# Nanobody mutations against a MoaD/ThiS family protein

The target is a MoaD/ThiS family protein from the TACK group.

Target sequence: MKVKARFVGSLRTLSGKEVLNLELQKPLSLLEVMKKIAKDRPKLRQSFAVLQPRKSRTAMLILVNGREVSVLNGLETTIKNGDEVVFVPVLHGG

Starting nanobody, numbered sequentially along the chain: EVQLVESGGGLVQAGGSLRLSCVASGISSSIYAMAWYRQPPGNERDWVATIVDDLPNYADSVKGRFTVSRDNAKNTLYLQMNSLEPEDTATYYCWDLINKIWGQGTLVTVSS

The predicted pose of the binder on its target:
Amino acid sequence: MKVKARFVGSLRTLSGKEVLNLELQKPLSLLEVMKKIAKDRPKLRQSFAVLQPRKSRTAMLILVNGREVSVLNGLETTIKNGDEVVFVPVLHGG
Amino acid sequence: EVQLVESGGGLVQAGGSLRLSCVASGISSSIYAMAWYRQPPGNERDWVATIVDDLPNYADSVKGRFTVSRDNAKNTLYLQMNSLEPEDTATYYCWDLINKIWGQGTLVTVSS
């Protein structure tokens, strides 16, 4: 099955591409997908606060097919064939 | 401190069009990551559309009929609603995904 991971703004540099196309053997949770993406991308792993022992000061929004995961199942949201996951850096405020 | 004010709602006949506006104001206000929600009478708020940077997304029920856009110079988010149906009747809210702020809403009534 195929899933798109899209990175907005500064996250594109960390991922190396605006869009990563992932091939999965089965549906995975969002957390499992994030671990898969970060496996070979240590700078991106640092931005994924849930994968850090200490919370990052840079917050991130995560959307699945345009909906923020907080209105879905959070990190346990099931990612299925054809889904697009968008990672959005939160802008630094003053 | 950040405030969102929606406008453009009203009464429209089925098949008609409306454009909603959401003006963001206040210190550090931004329209970078915004969404439109709607609340039909007696129901929950339903997601309508999201725009982050230049990437819009739409609920299936409005795809092809509604277009979200923004004007950064005016700090204003728009929702162009075409081919309106009675089922689109709701109070429409803009939502700032970063600051977690709702607007006060604007009522859209679509009549047969």

All structures and changes in binding here are predictions, not measurements.

Step 1. Judged against the starting design, which is the first parent, Leu55→Asp confers diminished predicted binding. In CDR2, Leu55 rests against target Arg6, whereas the mutant has no reliable pose. Aspartate could in principle pair with arginine, so the loss suggests that nonpolar contact matters more here.

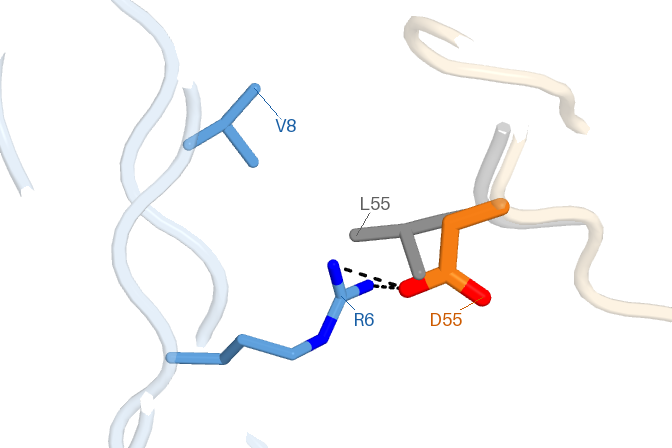
Leu55→Asp, with the old side chain in gray, the new one in orange, and target Arg6 and Val8 in blue. Each close-up shows one of several predicted models, with close polar atoms joined by dashes; only those that persist from model to model count as bonds in the text.

Step 2. With Thr50→His/Lys100→Arg, the binder is predicted to grip the target worse. In the parent, Thr50 lies against target Gly66 and hydrogen-bonds to its backbone, while Lys100 forms a salt bridge with target Glu68. The mutant cannot be placed with confidence. Histidine may be too bulky so near the target backbone, but neither mutation is tested alone.

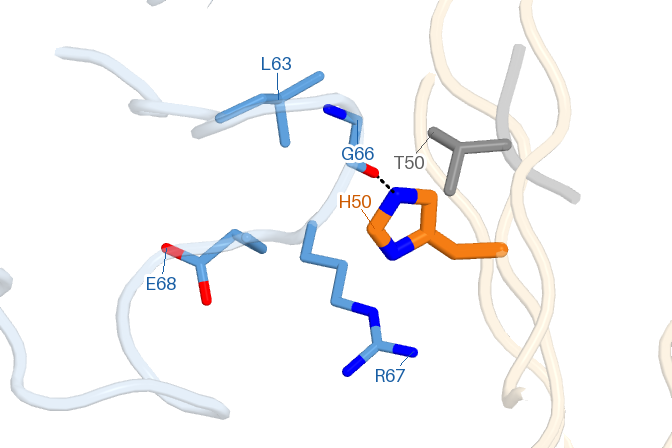
Thr50→His beside target Leu63, Gly66, Arg67 and Glu68.

Step 3. For Val52→Leu, the direction of predicted binding is sharply downward. The parent's Val52 touches target Val88, and the mutant finds no dependable pose. Both side chains are hydrophobic, so leucine's extra length or different branching is the likely problem.

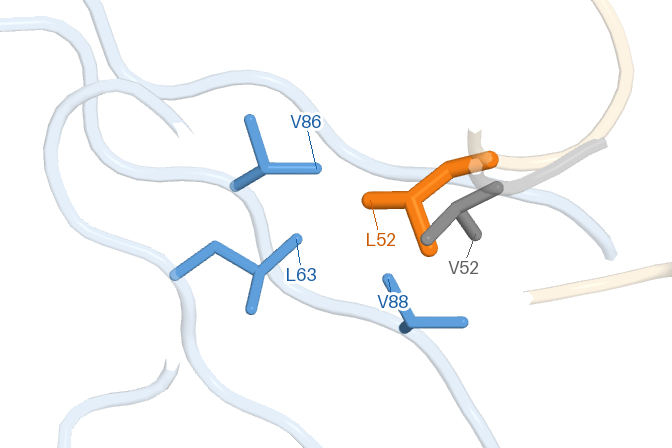
Val52→Leu with target Leu63, Val86 and Val88.

Step 4. The Leu55→Val variant is modelled as a much stronger binder and becomes the parent. Valine keeps the contact with target Arg6, and two hydrogen bonds appear: binder Tyr32 to the backbone of target Pro89, and binder Trp95 to target Glu68. The shorter side chain may let the whole nanobody settle better, although its Val52 leaves target Val88 and its Asp53 nears the like-charged target Glu18.

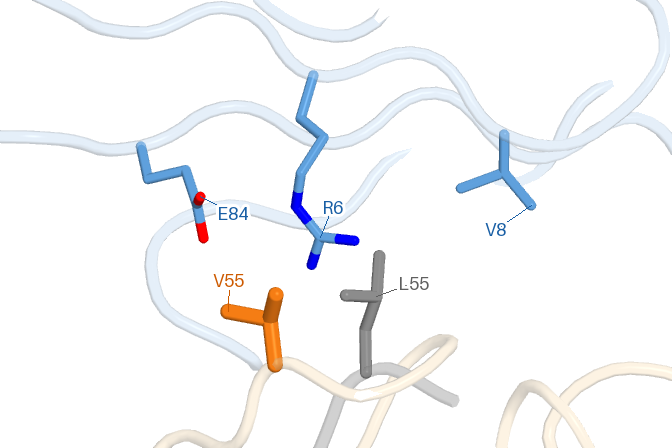
Leu55→Val with target Arg6, Val8 and Glu84.

Step 5. Asp53→Ala yields a binder expected to grip far less firmly than the parent. Asp53 forms a salt bridge with target Arg12, and the alanine mutant has no convincing pose. That bridge appears to be worth more than any relief from repulsion by target Glu18.

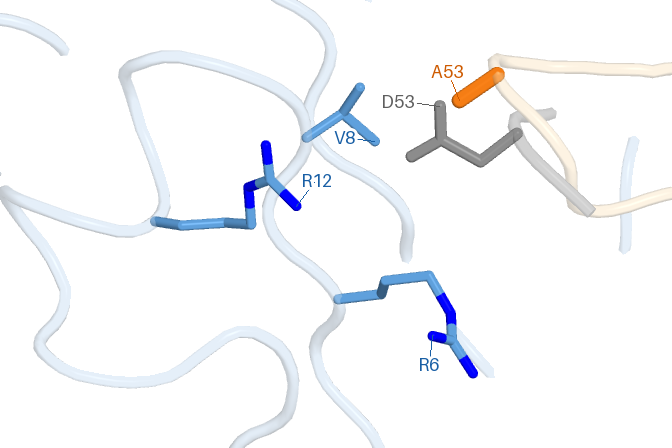
Asp53→Ala near target Arg6, Val8 and Arg12.

Step 6. Judged against the parent, Pro56→Thr reduces predicted binding. Neither residue holds a steady contact with the target. Binder Val52 gains contacts with target Leu63 and Val88, but the hydrogen bonds from binder Tyr32 and Trp95 disappear. Proline may act indirectly by holding CDR2 in shape.

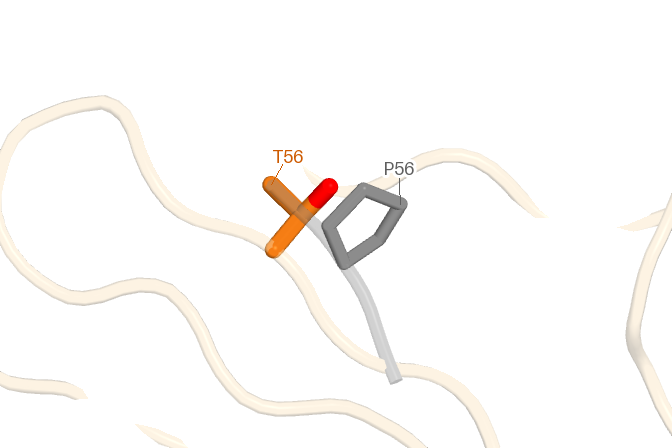
Pro56→Thr, with no target residue close enough to draw.

Step 7. With Asp53→Gln, the modelled grip is worse. Glutamine touches target Val8 but gives up the salt bridge to target Arg12, and binder Trp95 and Leu97 both lose contact with target Glu68. As with alanine, the result points to a need for negative charge at position 53.

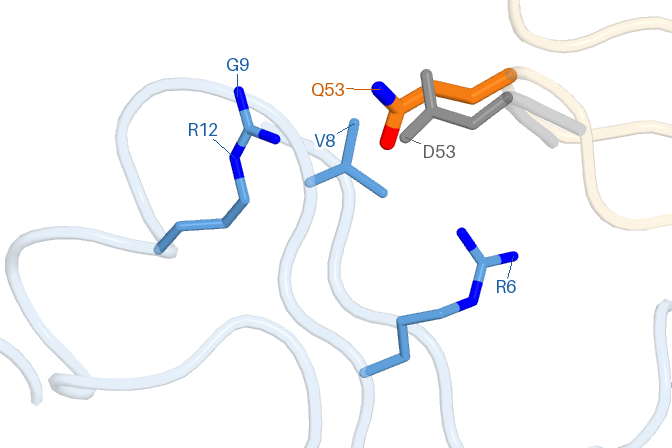
Asp53→Gln with target Arg6, Val8, Gly9 and Arg12.

Step 8. For Asp53→Glu/Lys100→Arg, predicted binding moves upward, and both mutations pass into the parent. Glu53 keeps the bridge to target Arg12 and adds another to target Arg6 and a contact with target Val8, though it remains near target Glu18. Arg100 preserves the bridge to target Glu68, while binder Tyr32 loses its hydrogen bond. Glutamate's longer reach may help, but the gain cannot be assigned to either mutation.

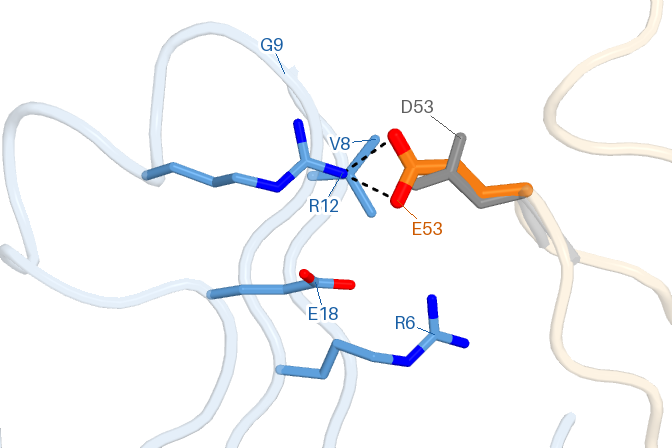
Asp53→Glu with target Arg6, Val8, Arg12 and Glu18.

Step 9. The Tyr32→Leu/Leu97→Arg variant is predicted to be a far weaker binder. The parent's Tyr32 covers target Val8 and Val88, and its Leu97 sits against target Leu61, Leu63 and Glu68. No trustworthy pose emerges for the mutant. Losing the aromatic ring, putting a charge among leucines, or both could be responsible.

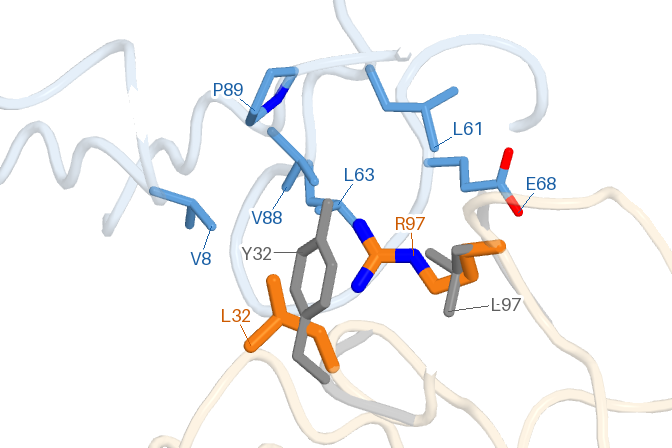
Tyr32→Leu/Leu97→Arg laid onto the parent's pose, with target Val8, Leu61, Leu63, Glu68 and Val88.

Step 10. Asn57→Phe yields a binder computed to grip more firmly, and it becomes the parent. Asparagine touches only target Asn65 and Gly66, while the ring keeps both and extends to Glu84 and Val86 on a target strand. Binder Tyr32 also recovers its hydrogen bond to target Pro89. Covering more of the strand plausibly explains the gain.

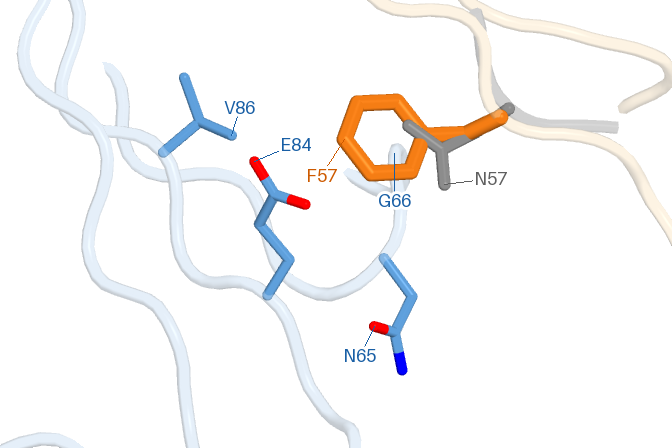
Asn57→Phe with target Asn65, Gly66, Glu84 and Val86.

Step 11. Judged against the parent, Phe57→Tyr confers essentially no change in predicted binding, so phenylalanine stays. Tyrosine hydrogen-bonds to target Arg6 and Glu84 but loses target Val86. Binder Glu53 also regains a bridge to target Arg6 that the current parent lacks. The new polar bonds may only repay the lost packing and the cost of shedding water.

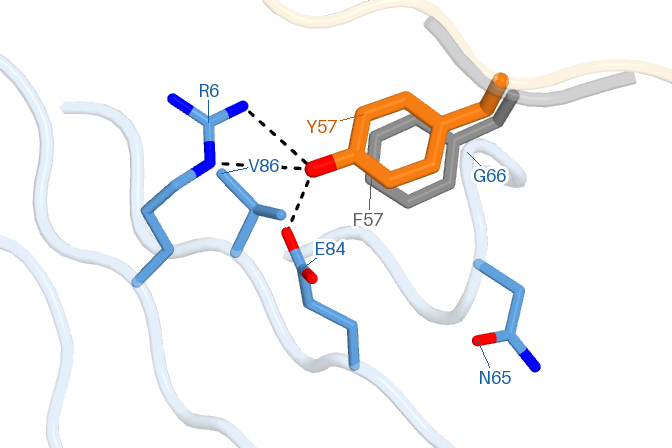
Phe57→Tyr with target Arg6, Asn65, Gly66, Glu84 and Val86.

Step 12. With Ser30→Arg, the expected grip is about the same, and the parent is kept. Neither side chain at this CDR1 position makes a lasting target contact, so the added charge seems to have no partner.

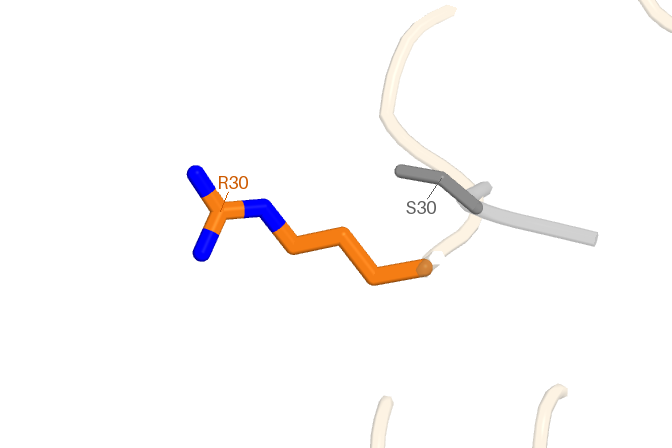
Ser30→Arg, with no target residue near enough to show.

Step 13. For Ile98→Val/Arg100→Asp, predicted binding falls steeply. Valine, like isoleucine, only grazes target Leu61, Val88, Pro89 and Val90. Asp100 loses the salt bridge to target Glu68, and binder Trp95 and Leu97 lose their contacts with that residue too. Repulsion between the two acids is a plausible cause, though valine may contribute.

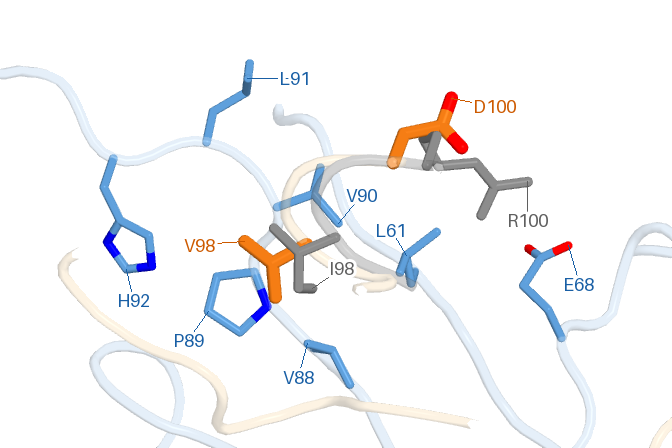
Ile98→Val/Arg100→Asp with target Leu61, Glu68, Val88, Pro89 and Val90.

Step 14. The Trp95→Phe variant is modelled as roughly equivalent to the parent and is not carried forward. Phenylalanine cannot donate tryptophan's hydrogen bond and merely brushes target Glu68, while binder Leu97 loses target Leu63. That hydrogen bond therefore seems dispensable, at least with a ring still present.

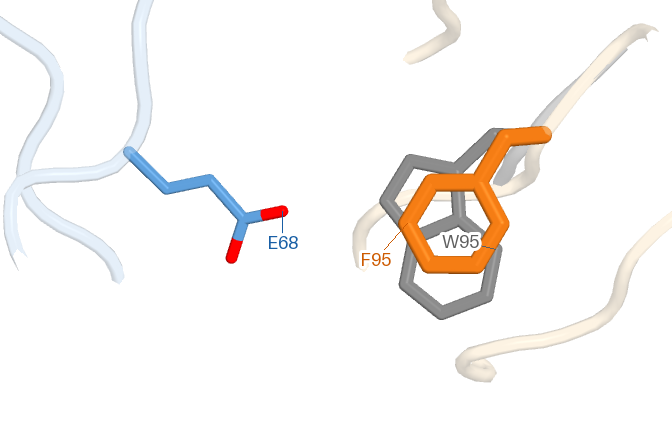
Trp95→Phe beside target Glu68.

Step 15. Ile98→Pro yields a binder predicted to grip about as firmly, and the parent stands. Proline makes only glancing contact with target Leu61 and Val90, and binder Leu97 comes away from target Leu61. Isoleucine's own contacts are faint, which may explain the tolerance.

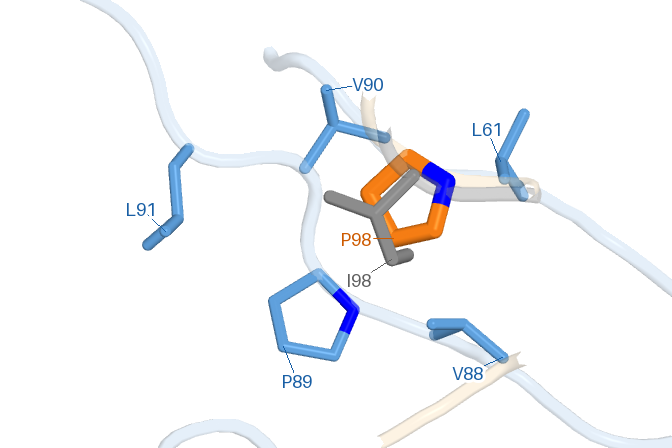
Ile98→Pro with target Leu61, Val88, Pro89 and Val90.

Step 16. Judged against the parent, Tyr32→Ile/Phe57→Met greatly diminishes computed binding. Ile32 keeps none of tyrosine's contacts with target Val8, Val88 and Pro89, and Met57 retains only target Gly66. Binder Val52 regains target Val88, but binder Trp95 and Leu97 release target Glu68. Removing two rings probably strips away too much packing, with each one's share unknown.

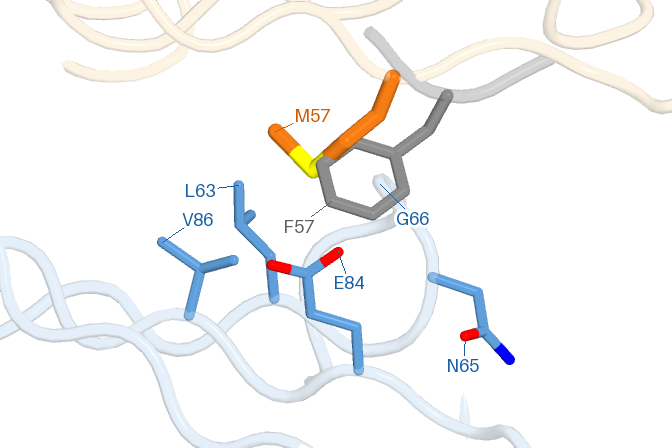
Phe57→Met with target Asn65, Gly66, Glu84 and Val86.

Step 17. With Phe57→Ser, the predicted grip is worse. Serine scarcely reaches target Asn65 and Gly66 and misses target Glu84 and Val86 altogether. This supports the inference that position 57 needs a large ring to span the target's loop and strand.

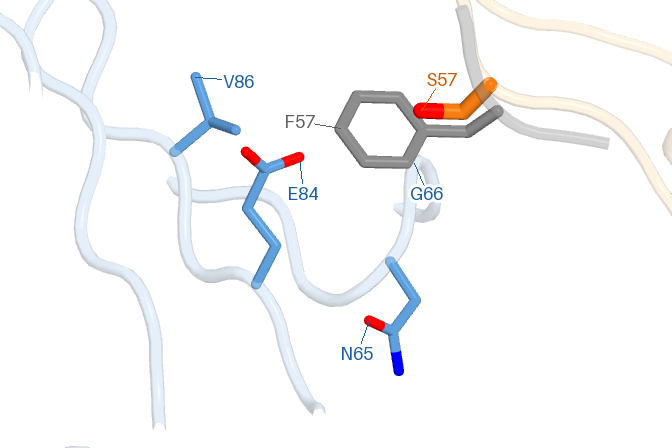
Phe57→Ser with target Asn65, Gly66, Glu84 and Val86.

Step 18. For Ile98→Val/Arg100→Met, the direction of modelled binding is downward. Val98 skims target Val88 and Val90, and neutral Met100 loses the bridge to target Glu68. The drop is smaller than in step 13, whose mutant differs only at position 100, suggesting that reversing this charge costs more than removing it.

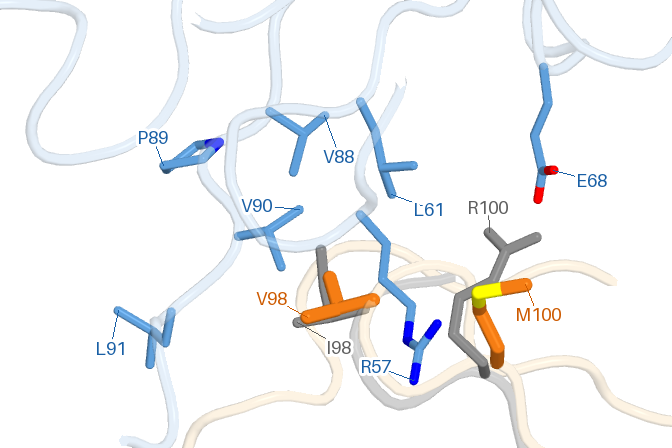
Ile98→Val/Arg100→Met with target Leu61, Glu68, Val88 and Val90.

Step 19. The Val55→Gly variant, set against the parent, is predicted to be a much weaker binder. Glycine has no side chain to lay against target Arg6, and no reliable pose is found. Lost packing and a more flexible CDR2 could both contribute.

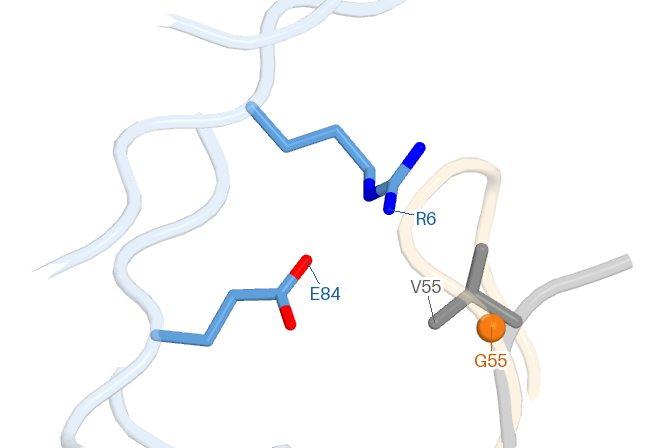
Val55→Gly laid onto the parent's pose, with target Arg6 and Glu84.

The best design is the one from step 10, carrying Asp53→Glu/Leu55→Val/Asn57→Phe/Lys100→Arg. It is predicted to bind far better than the starting nanobody, and its interface is modelled with confidence.

Final sequence: EVQLVESGGGLVQAGGSLRLSCVASGISSSIYAMAWYRQPPGNERDWVATIVEDVPFYADSVKGRFTVSRDNAKNTLYLQMNSLEPEDTATYYCWDLINRIWGQGTLVTVSS

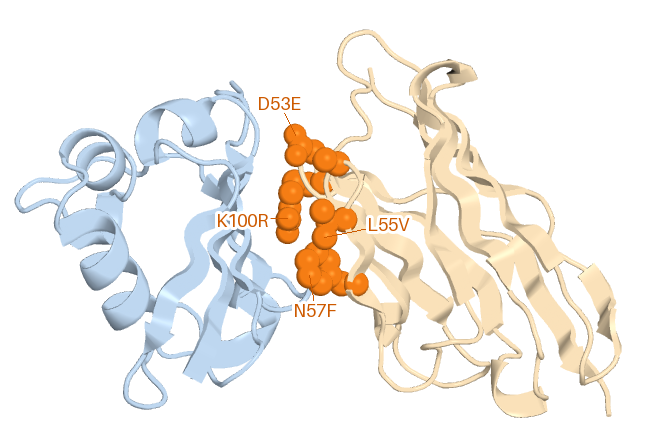
The final complex, with the target in pale blue, the binder in pale orange and the side chains that differ from the start as orange spheres.

Against this target, the predictions favor nonpolar side chains over its strands, supported by two salt bridges. The packing comes from Tyr32 on target Val8 and Val88, a compact valine at 55 on target Arg6, phenylalanine or tyrosine at 57 reaching target Glu84, and Leu97 on target Leu61 and Leu63. The bridges call for an acid at binder position 53, facing target Arg12, and a base at 100, facing target Glu68. Binder Trp47 and Thr50 hold the target loop around Gly66, while binder positions 30, 95 and 98 tolerate the single mutations tried.

The predictions disfavor neutral residues at binder position 53, aspartate or glycine at 55, leucine at 52, threonine at 56 and a small side chain at 57. On the less direct evidence of paired mutations, they also argue against histidine at 50, arginine at 97, and losing either the ring at 32 or the positive charge at 100.